# Mutations in a minibinder against Haliotis ADP-ribosylation factor 1-like

The target is ADP-ribosylation factor 1-like from Haliotis.

Target sequence: MGAGCSSDNNVIRASTASLQDNETTPFKILILGPSNAGKTYLLYSWLLEVKGVHSTKPTEEFNVETVESKSGDKFTVWDLSGALRHHRKRKFYEGTQGIVFVYDASTDSKPAKDDLQLLLEERFVQDVPLMIVANQLKEHDTPSEEDLLNNLGVKQDLVNRHWCLTRVRLKSQQDIDGAICDLQRLVTK

Starting binder sequence: GSSRRSRISEDTKREFRELLKNELERRGLKDSGEFRRLLREFSSALNDHLSNGSDAFQYIRRVLKRF

Here is the predicted structure of the unmutated complex.
Amino acid sequence: MGAGCSSDNNVIRASTASLQDNETTPFKILILGPSNAGKTYLLYSWLLEVKGVHSTKPTEEFNVETVESKSGDKFTVWDLSGALRHHRKRKFYEGTQGIVFVYDASTDSKPAKDDLQLLLEERFVQDVPLMIVANQLKEHDTPSEEDLLNNLGVKQDLVNRHWCLTRVRLKSQQDIDGAICDLQRLVTK
Amino acid sequence: GSSRRSRISEDTKREFRELLKNELERRGLKDSGEFRRLLREFSSALNDHLSNGSDAFQYIRRVLKRF
């Protein structure tokens, strides 16, 4: 099992070296996914649990916030409005260092499958690490990664890509905290 | 869509209400009169004068700071 014990790093401070990184430029993160997937809930749950640095420039098309992990890494997270048209999204893809795709895994996967297929075809983000968040899972629901990827229809599309999949049970703070840990590992490796 | 009047979408309002509800429950307030009052007041603010997600989040932070 990985010697990096990332969950310890995300729950408590691991080292003084991680604290010294708090002056670095934040990683630029984009949250995408269907409406009602829980994108905004996830973002603002992170801000409540880790000492977030508020952005001063909200707009009607998106929310943008800076989240600081317990290791001191900062993430500037762009939560795009579902009303944003496709051609307007391209400016948010450039410079993005990680994508978090959130979908509701408790219901029909068709909207998520469609949105994710479009994302995976986008050339501007082909090399951007992708975290897939299977959200809204019931307390005792532990679907396999293979089942989740089959439902999304993207297993072949991920073969040559840098990605991870994270499960978030409904209202589980432990899973929410784990998701920012997975994001940190994904974008810093 | 047409120019929205800085109103938060219904889906986003639902997410913020669930966030405040769950955080109050974690602080032991579930099913109290104060719990219900705080949620009603937040719902009214979301509909009437909170104009974006950052404002809604700051409202939640102010409420939770009391607990």

All structures and outcomes described here are computed predictions, and none has been checked by experiment.

## Leu19Val and Arg26Asn

The binder mutant carrying Leu19Val and Arg26Asn, both in helix 1, ranks far lower than the starting design. Originally, Leu19 lies against target Tyr41, Tyr44 and Leu48, while Arg26 forms a salt bridge with target Glu49. The mutant has no reliably modelled binding position. Valine may be too short for this hydrophobic patch, and asparagine lacks the charge for a salt bridge, but the two effects cannot be separated.

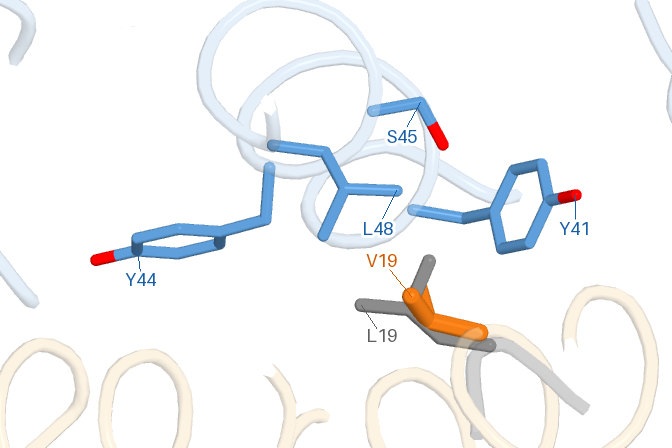
Leu19Val beside target Tyr41, Tyr44 and Leu48, with the old side chain gray, the new one orange and target residues blue. Throughout, dashed lines are the polar contacts of just the one model drawn; the description keeps to bonds found in a majority of the models.

## Phe16Leu and Leu19Ala

Combining Phe16Leu with Leu19Ala gives a large predicted loss against the starting design. Binder Phe16, a helical turn from Leu19, rests on target Thr40 and Tyr44. With both side chains reduced, the binder cannot be placed with confidence. Alanine probably leaves much of the surface under Leu19 uncovered, although neither mutation is isolated here.

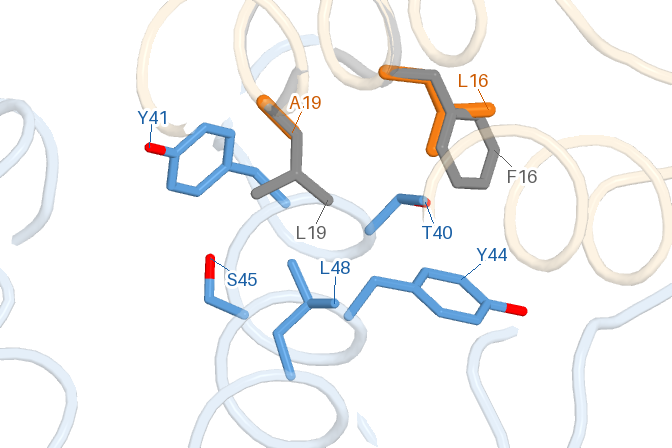
Leu19Ala and Phe16Leu, laid onto the earlier design's pose, near target Thr40, Tyr41, Tyr44 and Leu48.

## Asp11Ser and Glu15Gln

Asp11Ser with Glu15Gln, in helix 1, leaves the ranking essentially unchanged, and the starting design is retained. Ser11 keeps the aspartate's hydrogen bond to target Asn36 and also reaches that residue's backbone. Gln15, like the glutamate, hydrogen bonds to the backbone of target Lys39, Thr40 and Tyr41. This suggests that shape and hydrogen bonding matter more than charge at binder position 15.

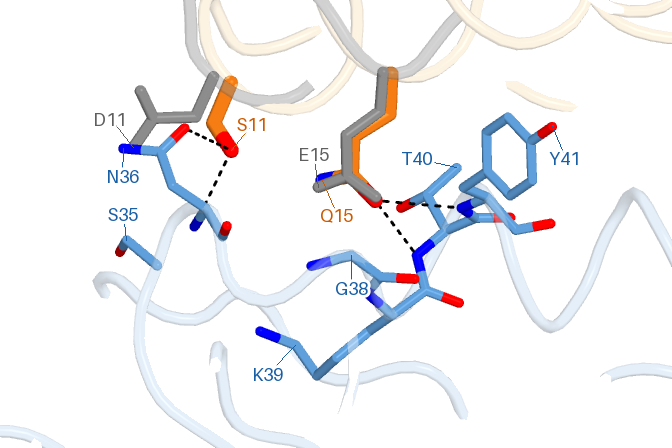
Glu15Gln and Asp11Ser with target Asn36, Gly38, Lys39, Thr40 and Tyr41.

## Thr12Ser

Thr12Ser is favored by the calculation, and this mutant becomes the running best. The helix 1 threonine only grazes target Thr40, whereas serine sits against it and forms a hydrogen bond. Neighboring binder Asp11 also gains a hydrogen bond to target Ser35. Removing the methyl group plausibly lets the hydroxyl approach the target at a better angle.

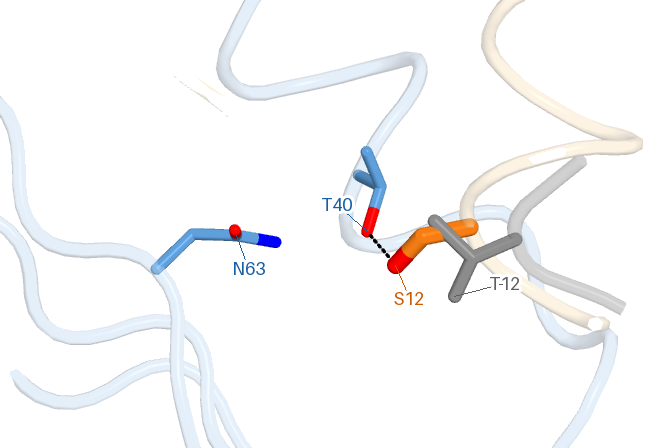
Thr12Ser with target Thr40 and Asn63.

## Glu25Pro

Glu25Pro produces a predicted loss and is not kept. Binder Glu25 makes only marginal contact with target Lys171, and proline has no steady partner. The binder shifts: its Arg27 gains a salt bridge with target Glu49, but Asp11 loses its hydrogen bond to target Ser35, Glu15 its bond to the target Lys39 backbone, and Phe16 its contact with target Thr40. Proline cannot donate a backbone hydrogen bond, so it may distort helix 1 and disturb contacts several turns away.

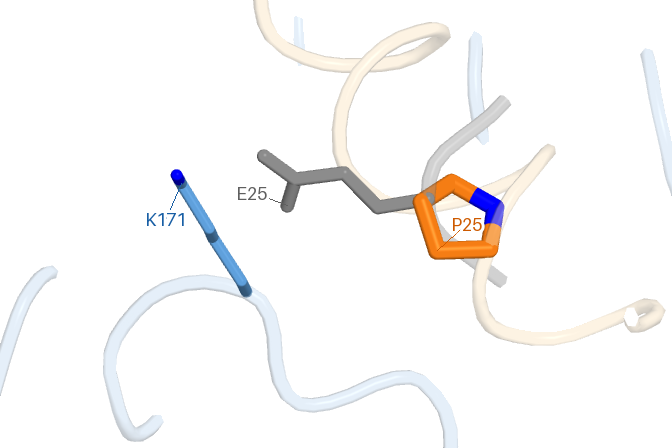
Glu25Pro near target Lys171.

## Phe16Leu and Arg61Lys

With Phe16Leu and Arg61Lys, the binder ranks higher, and both mutations are carried forward. Leu16 covers target Thr40 and Tyr44 as phenylalanine does, and position 61 in helix 3 merely brushes target Leu48 with either side chain. Target Lys171 changes its salt bridge partner from binder Glu18 to Glu25. These contacts do not show which mutation supplies the gain. Leucine is evidently tolerated at position 16, however, which points to Leu19Ala as the likelier cause of the loss in the earlier pairing.

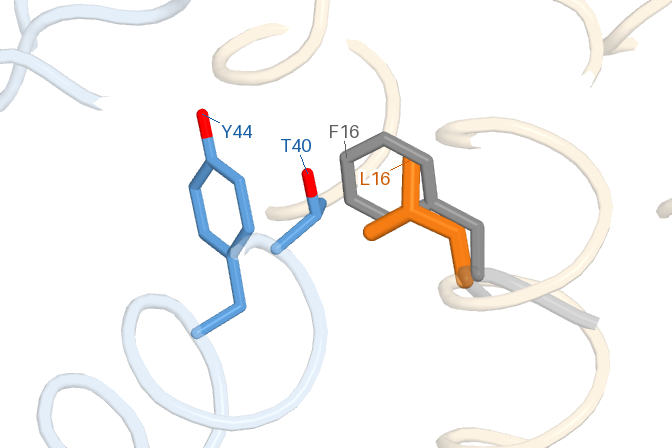
Phe16Leu with target Thr40 and Tyr44.

## Ile60Arg

The calculation strongly disfavors Ile60Arg. Binder Ile60, in helix 3, has no persistent contact with the target, yet its replacement leaves no dependable model of the complex. Direct contacts therefore do not explain the result. A long, charged side chain might disrupt the binder's own packing or fit poorly beside the target's hydrophobic surface.

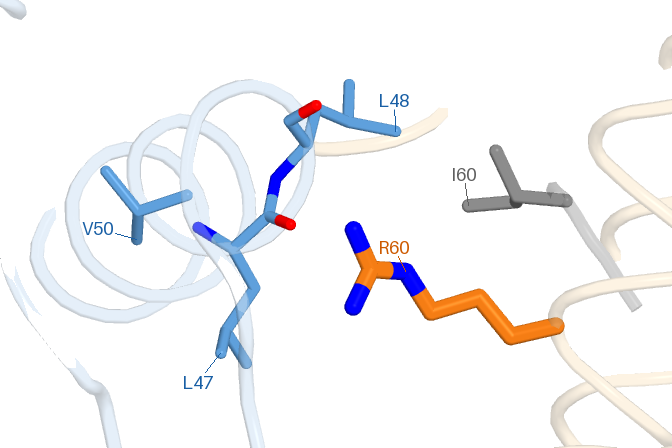
Ile60Arg, laid onto the earlier design's pose, near target Leu47, Leu48 and Val50.

## Arg4Ile and Leu64Trp

A large predicted loss follows from Arg4Ile with Leu64Trp. Position 4, in the binder's opening loop, has no steady target contact before or after. Leu64 in helix 3 lightly touches target Leu48, and tryptophan makes no lasting contact. So small a change at the interface does not account for the loss, and neither mutation is kept.

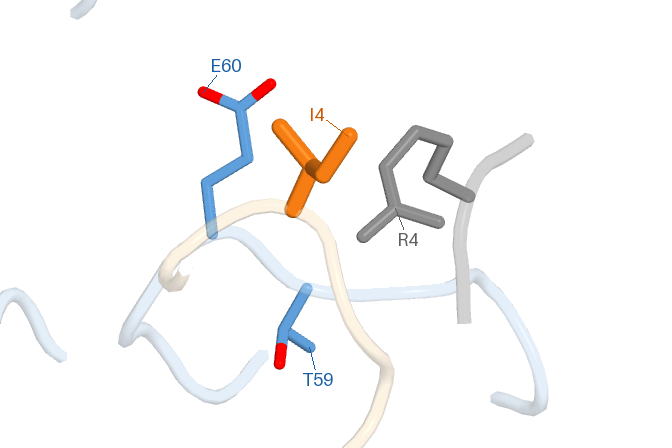
Arg4Ile near target Thr59 and Glu60, with the old binder laid onto the new pose.

## Asn22Asp and Leu46Met

Asn22Asp with Leu46Met yields a predicted gain and becomes the running best. In helix 1, Asn22 hydrogen bonds to target Tyr41 and leans on target Lys171. Aspartate preserves both interactions, adds packing against Tyr41 and forms a salt bridge with Lys171. Elsewhere, binder Asn52 gains hydrogen bonds to the backbone of target Ser55 and Lys57. Position 46 in helix 2 has no steady target contact with either residue, so the new charge pair is the more apparent explanation, though an indirect contribution from methionine remains possible.

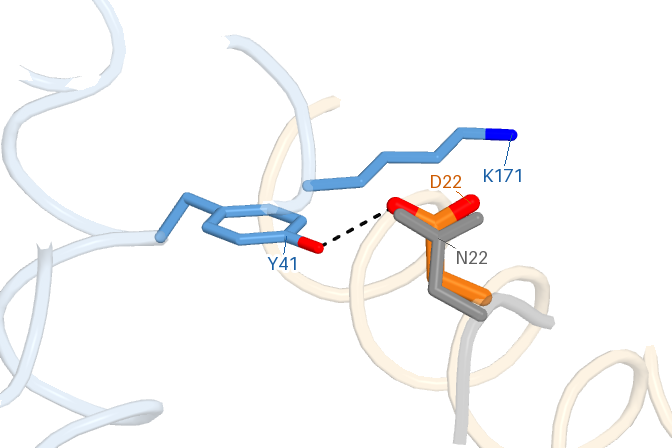
Asn22Asp with target Tyr41 and Lys171.

## Glu15Ile and Phe57Leu

The mutant with Glu15Ile and Phe57Leu ranks far lower. In the running best, Glu15 hydrogen bonds to the target backbone from Gly38 through Tyr41. Isoleucine touches target Thr40, Tyr41 and Tyr44, but its side chain cannot make such bonds. The binder shifts, and its Asp11 and Ser12 lose their hydrogen bonds to target Ser35 and Thr40. In helix 3, Leu57 retains the phenylalanine's contacts with target Tyr44, Leu47 and Leu48, making position 15 the more likely source of the loss.

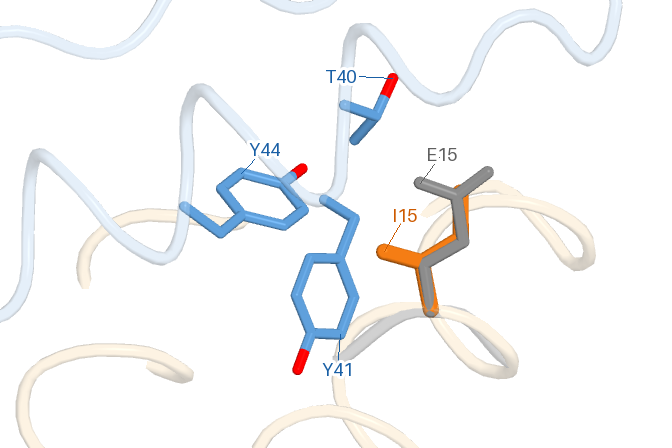
Glu15Ile with target Thr40, Tyr41 and Tyr44, with the old binder laid onto the new pose.

## Glu15Trp and Phe57Leu

Pairing Glu15Trp with Phe57Leu is disfavored by the calculation. Tryptophan lies against target Gly38, Thr40 and Tyr41 but lacks the glutamate's hydrogen bonds to their backbone. Binder Leu57 keeps its hydrophobic partners and adds target Val53. The loss is smaller than with isoleucine, perhaps because tryptophan preserves more of the original packing, but that packing does not appear to replace the polar interactions.

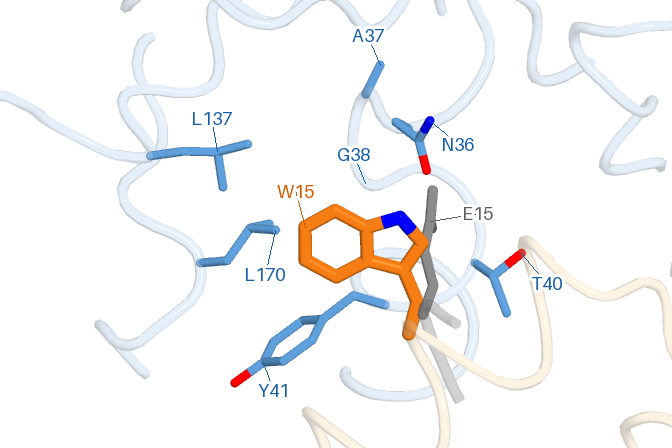
Glu15Trp among target residues including Asn36, Gly38, Thr40 and Tyr41.

## Glu18Asp and Phe57Tyr

Glu18Asp and Phe57Tyr together rank lower than the running best. The shorter Asp18 in helix 1 still meets target Tyr41. Binder Tyr57 stays on target Tyr44, Leu47 and Leu48 and adds a hydrogen bond to the Leu47 backbone. The contacts offer no clear reason for the loss, although burying a hydroxyl may cost more than its new bond returns.

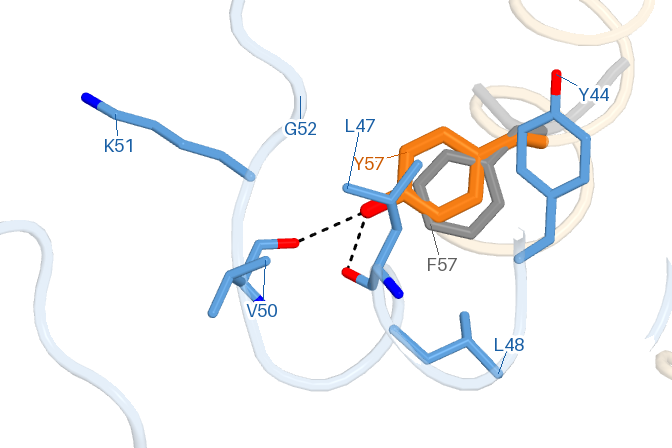
Phe57Tyr with target Tyr44, Leu47, Leu48 and Val50.

## Arg7Phe and Arg17Tyr

Arg7Phe with Arg17Tyr is neutral in the calculation and is not adopted. Binder Arg7, in the opening loop, skims target Thr59 and Glu61, whereas phenylalanine settles on target Pro58 and Thr59. Position 17 in helix 1 has no steady partner in either form. Hydrogen bonds from binder Asn52 and Ser54 rearrange, so gains and losses may roughly cancel.

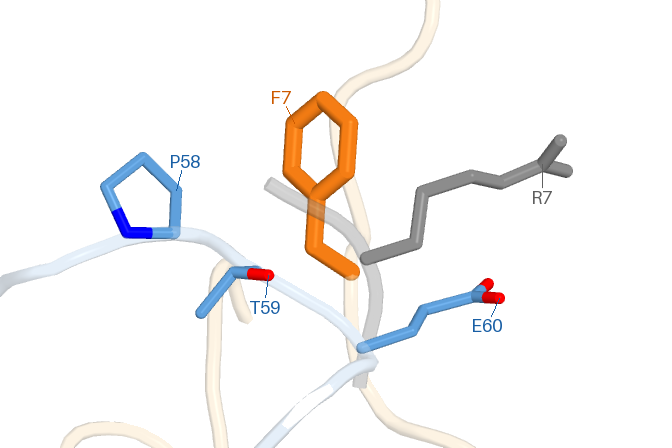
Arg7Phe with target Pro58, Thr59 and Glu60.

## Glu15His and Leu16Tyr

Introducing Glu15His and Leu16Tyr causes a large predicted loss, with no trustworthy placement of the binder. Histidine is unlikely to reproduce the glutamate's bonds to the backbone of target Gly38 through Tyr41. Tyrosine may also crowd target Thr40 and Tyr44, where leucine and phenylalanine both fit. Either mutation could be responsible.

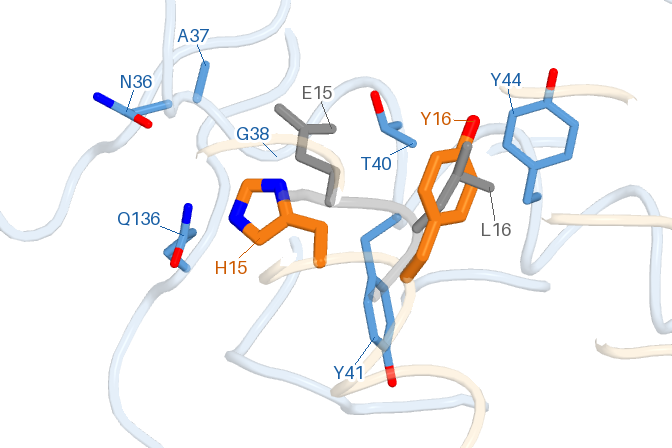
Glu15His and Leu16Tyr near target Gly38, Thr40, Tyr41 and Tyr44.

## Arg26Glu and Phe57Tyr

Arg26Glu combined with Phe57Tyr is strongly disfavored. In the running best, Arg26 hydrogen bonds to the backbone of target Lys171; glutamate cannot donate that bond and finds no stable contact. Binder Tyr57 again bonds to the target Leu47 backbone, while binder Asn52 and Asp55 lose hydrogen bonds to target Ser55 and His54. The loss exceeds that of the other Phe57Tyr mutant, suggesting a cost for charge reversal at position 26, possibly including repulsion from target Glu49.

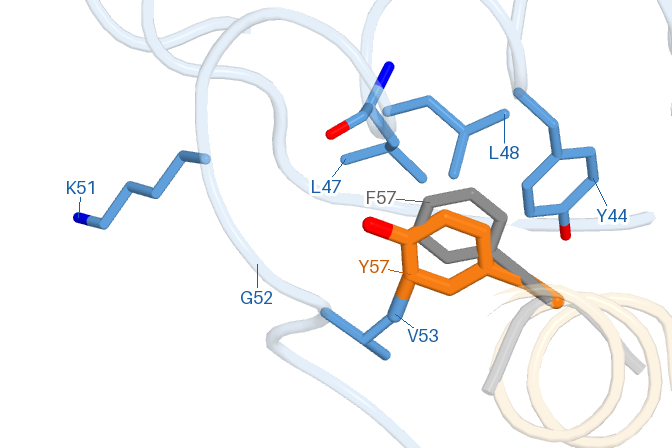
Phe57Tyr with target Tyr44, Leu47, Leu48 and Val53.

## Arg7Phe

On its own, Arg7Phe ranks about level with the running best, which stays in place. Phenylalanine again rests on target Pro58 and Thr59. The backbone of binder Ser54 trades a hydrogen bond with target Glu65 for one with target Tyr44, and binder Asn52 loses its bond to target Ser55. Added hydrophobic contact here brings no net predicted benefit, and the similar result with Arg17Tyr implies that mutation has little effect.

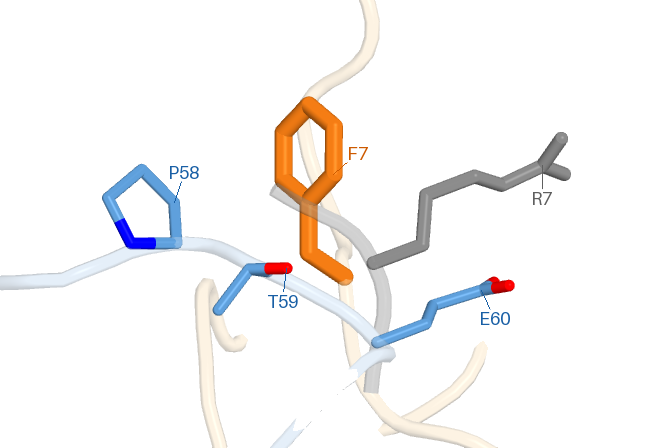
Arg7Phe beside target Pro58, Thr59 and Glu60.

## Glu15Leu and Ser54Tyr

Glu15Leu with Ser54Tyr ranks far lower, and the bound arrangement becomes uncertain. Leucine removes the carboxylate that binds the target backbone at Gly38 through Tyr41. Binder Ser54, near the start of helix 3, hydrogen bonds to target Glu65 and the target Ser55 backbone, in a space that may be too small for tyrosine. Both polar sites change at once, so their shares of the loss are unknown.

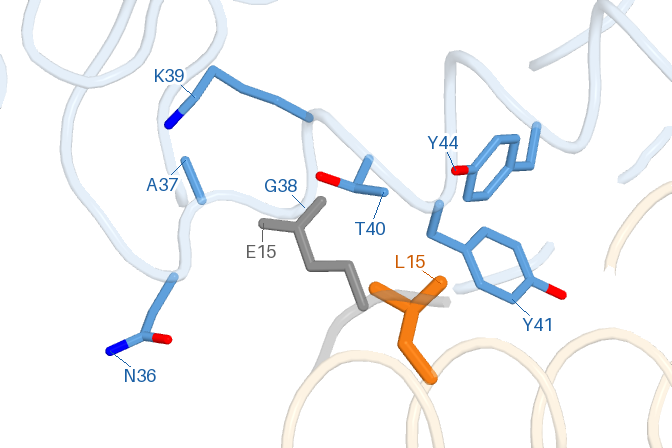
Glu15Leu near target Gly38, Lys39, Thr40 and Tyr41.

## Asn52His and Phe57His

The mutant bearing Asn52His and Phe57His shows a predicted loss. In the loop before helix 3, His52 contacts target Lys57 and Pro58 but gives up the asparagine's hydrogen bonds to the backbone of target Ser55 and Lys57. Nearby binder Ser54 and Asp55 also lose hydrogen bonds. His57 still touches target Tyr44 and Leu47 but no longer Leu48. A thinner polar network and poorer hydrophobic coverage could both contribute.

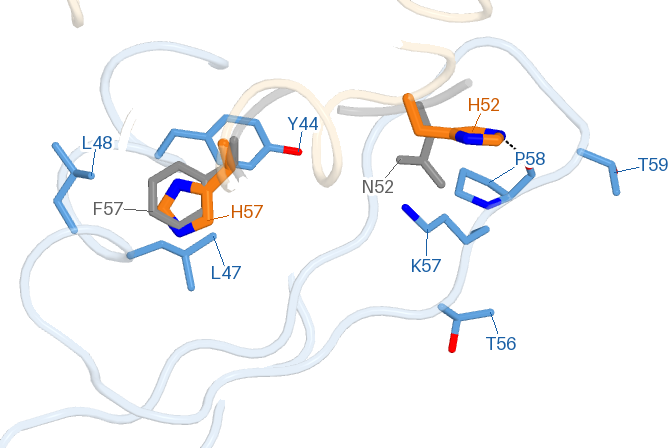
Phe57His and Asn52His with target Tyr44, Leu47, Leu48, Lys57 and Pro58.

## Thr12Ser, Phe16Leu, Asn22Asp, Leu46Met and Arg61Lys

The best design overall carries these five mutations. It ranks far higher than the starting design, and its interface is predicted with confidence.

Final binder sequence: GSSRRSRISEDSKRELRELLKDELERRGLKDSGEFRRLLREFSSAMNDHLSNGSDAFQYIKRVLKRF

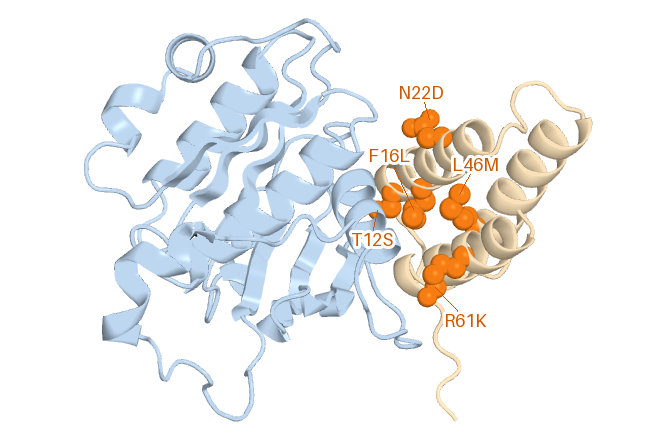
The final complex, with the target pale blue, the binder pale orange and side chains that differ from the start as orange spheres.

The predictions favor a binder that combines hydrogen bonds to the target backbone with a covered hydrophobic patch. Binder position 15 is best served by a slender hydrogen bond acceptor facing target Gly38 through Tyr41: glutamate, or apparently glutamine. A small hydroxyl side chain at position 12 supports it by bonding to target Thr40 and Asn63. Nonpolar binder Leu16, Leu19 and Phe57 cover the surface formed by target Tyr41, Tyr44, Leu47 and Leu48.

Around this patch, the favored design presents Asp22 and Glu25 to the charge of target Lys171, and Arg26 to its backbone. Compact polar residues at binder positions 52, 54 and 55 engage target His54, Ser55, Lys57 and Glu65.

The calculation disfavors proline at binder position 25 and arginine at 60. Paired mutations also argue, less directly, against hydrophobic or aromatic residues at 15, smaller ones at 19, an acid at 26, bulky rings at 52 or 54, and polar rings at 57. The combination of Arg4Ile and Leu64Trp is strongly disfavored as well, a reminder that positions with little target contact are not necessarily free to change.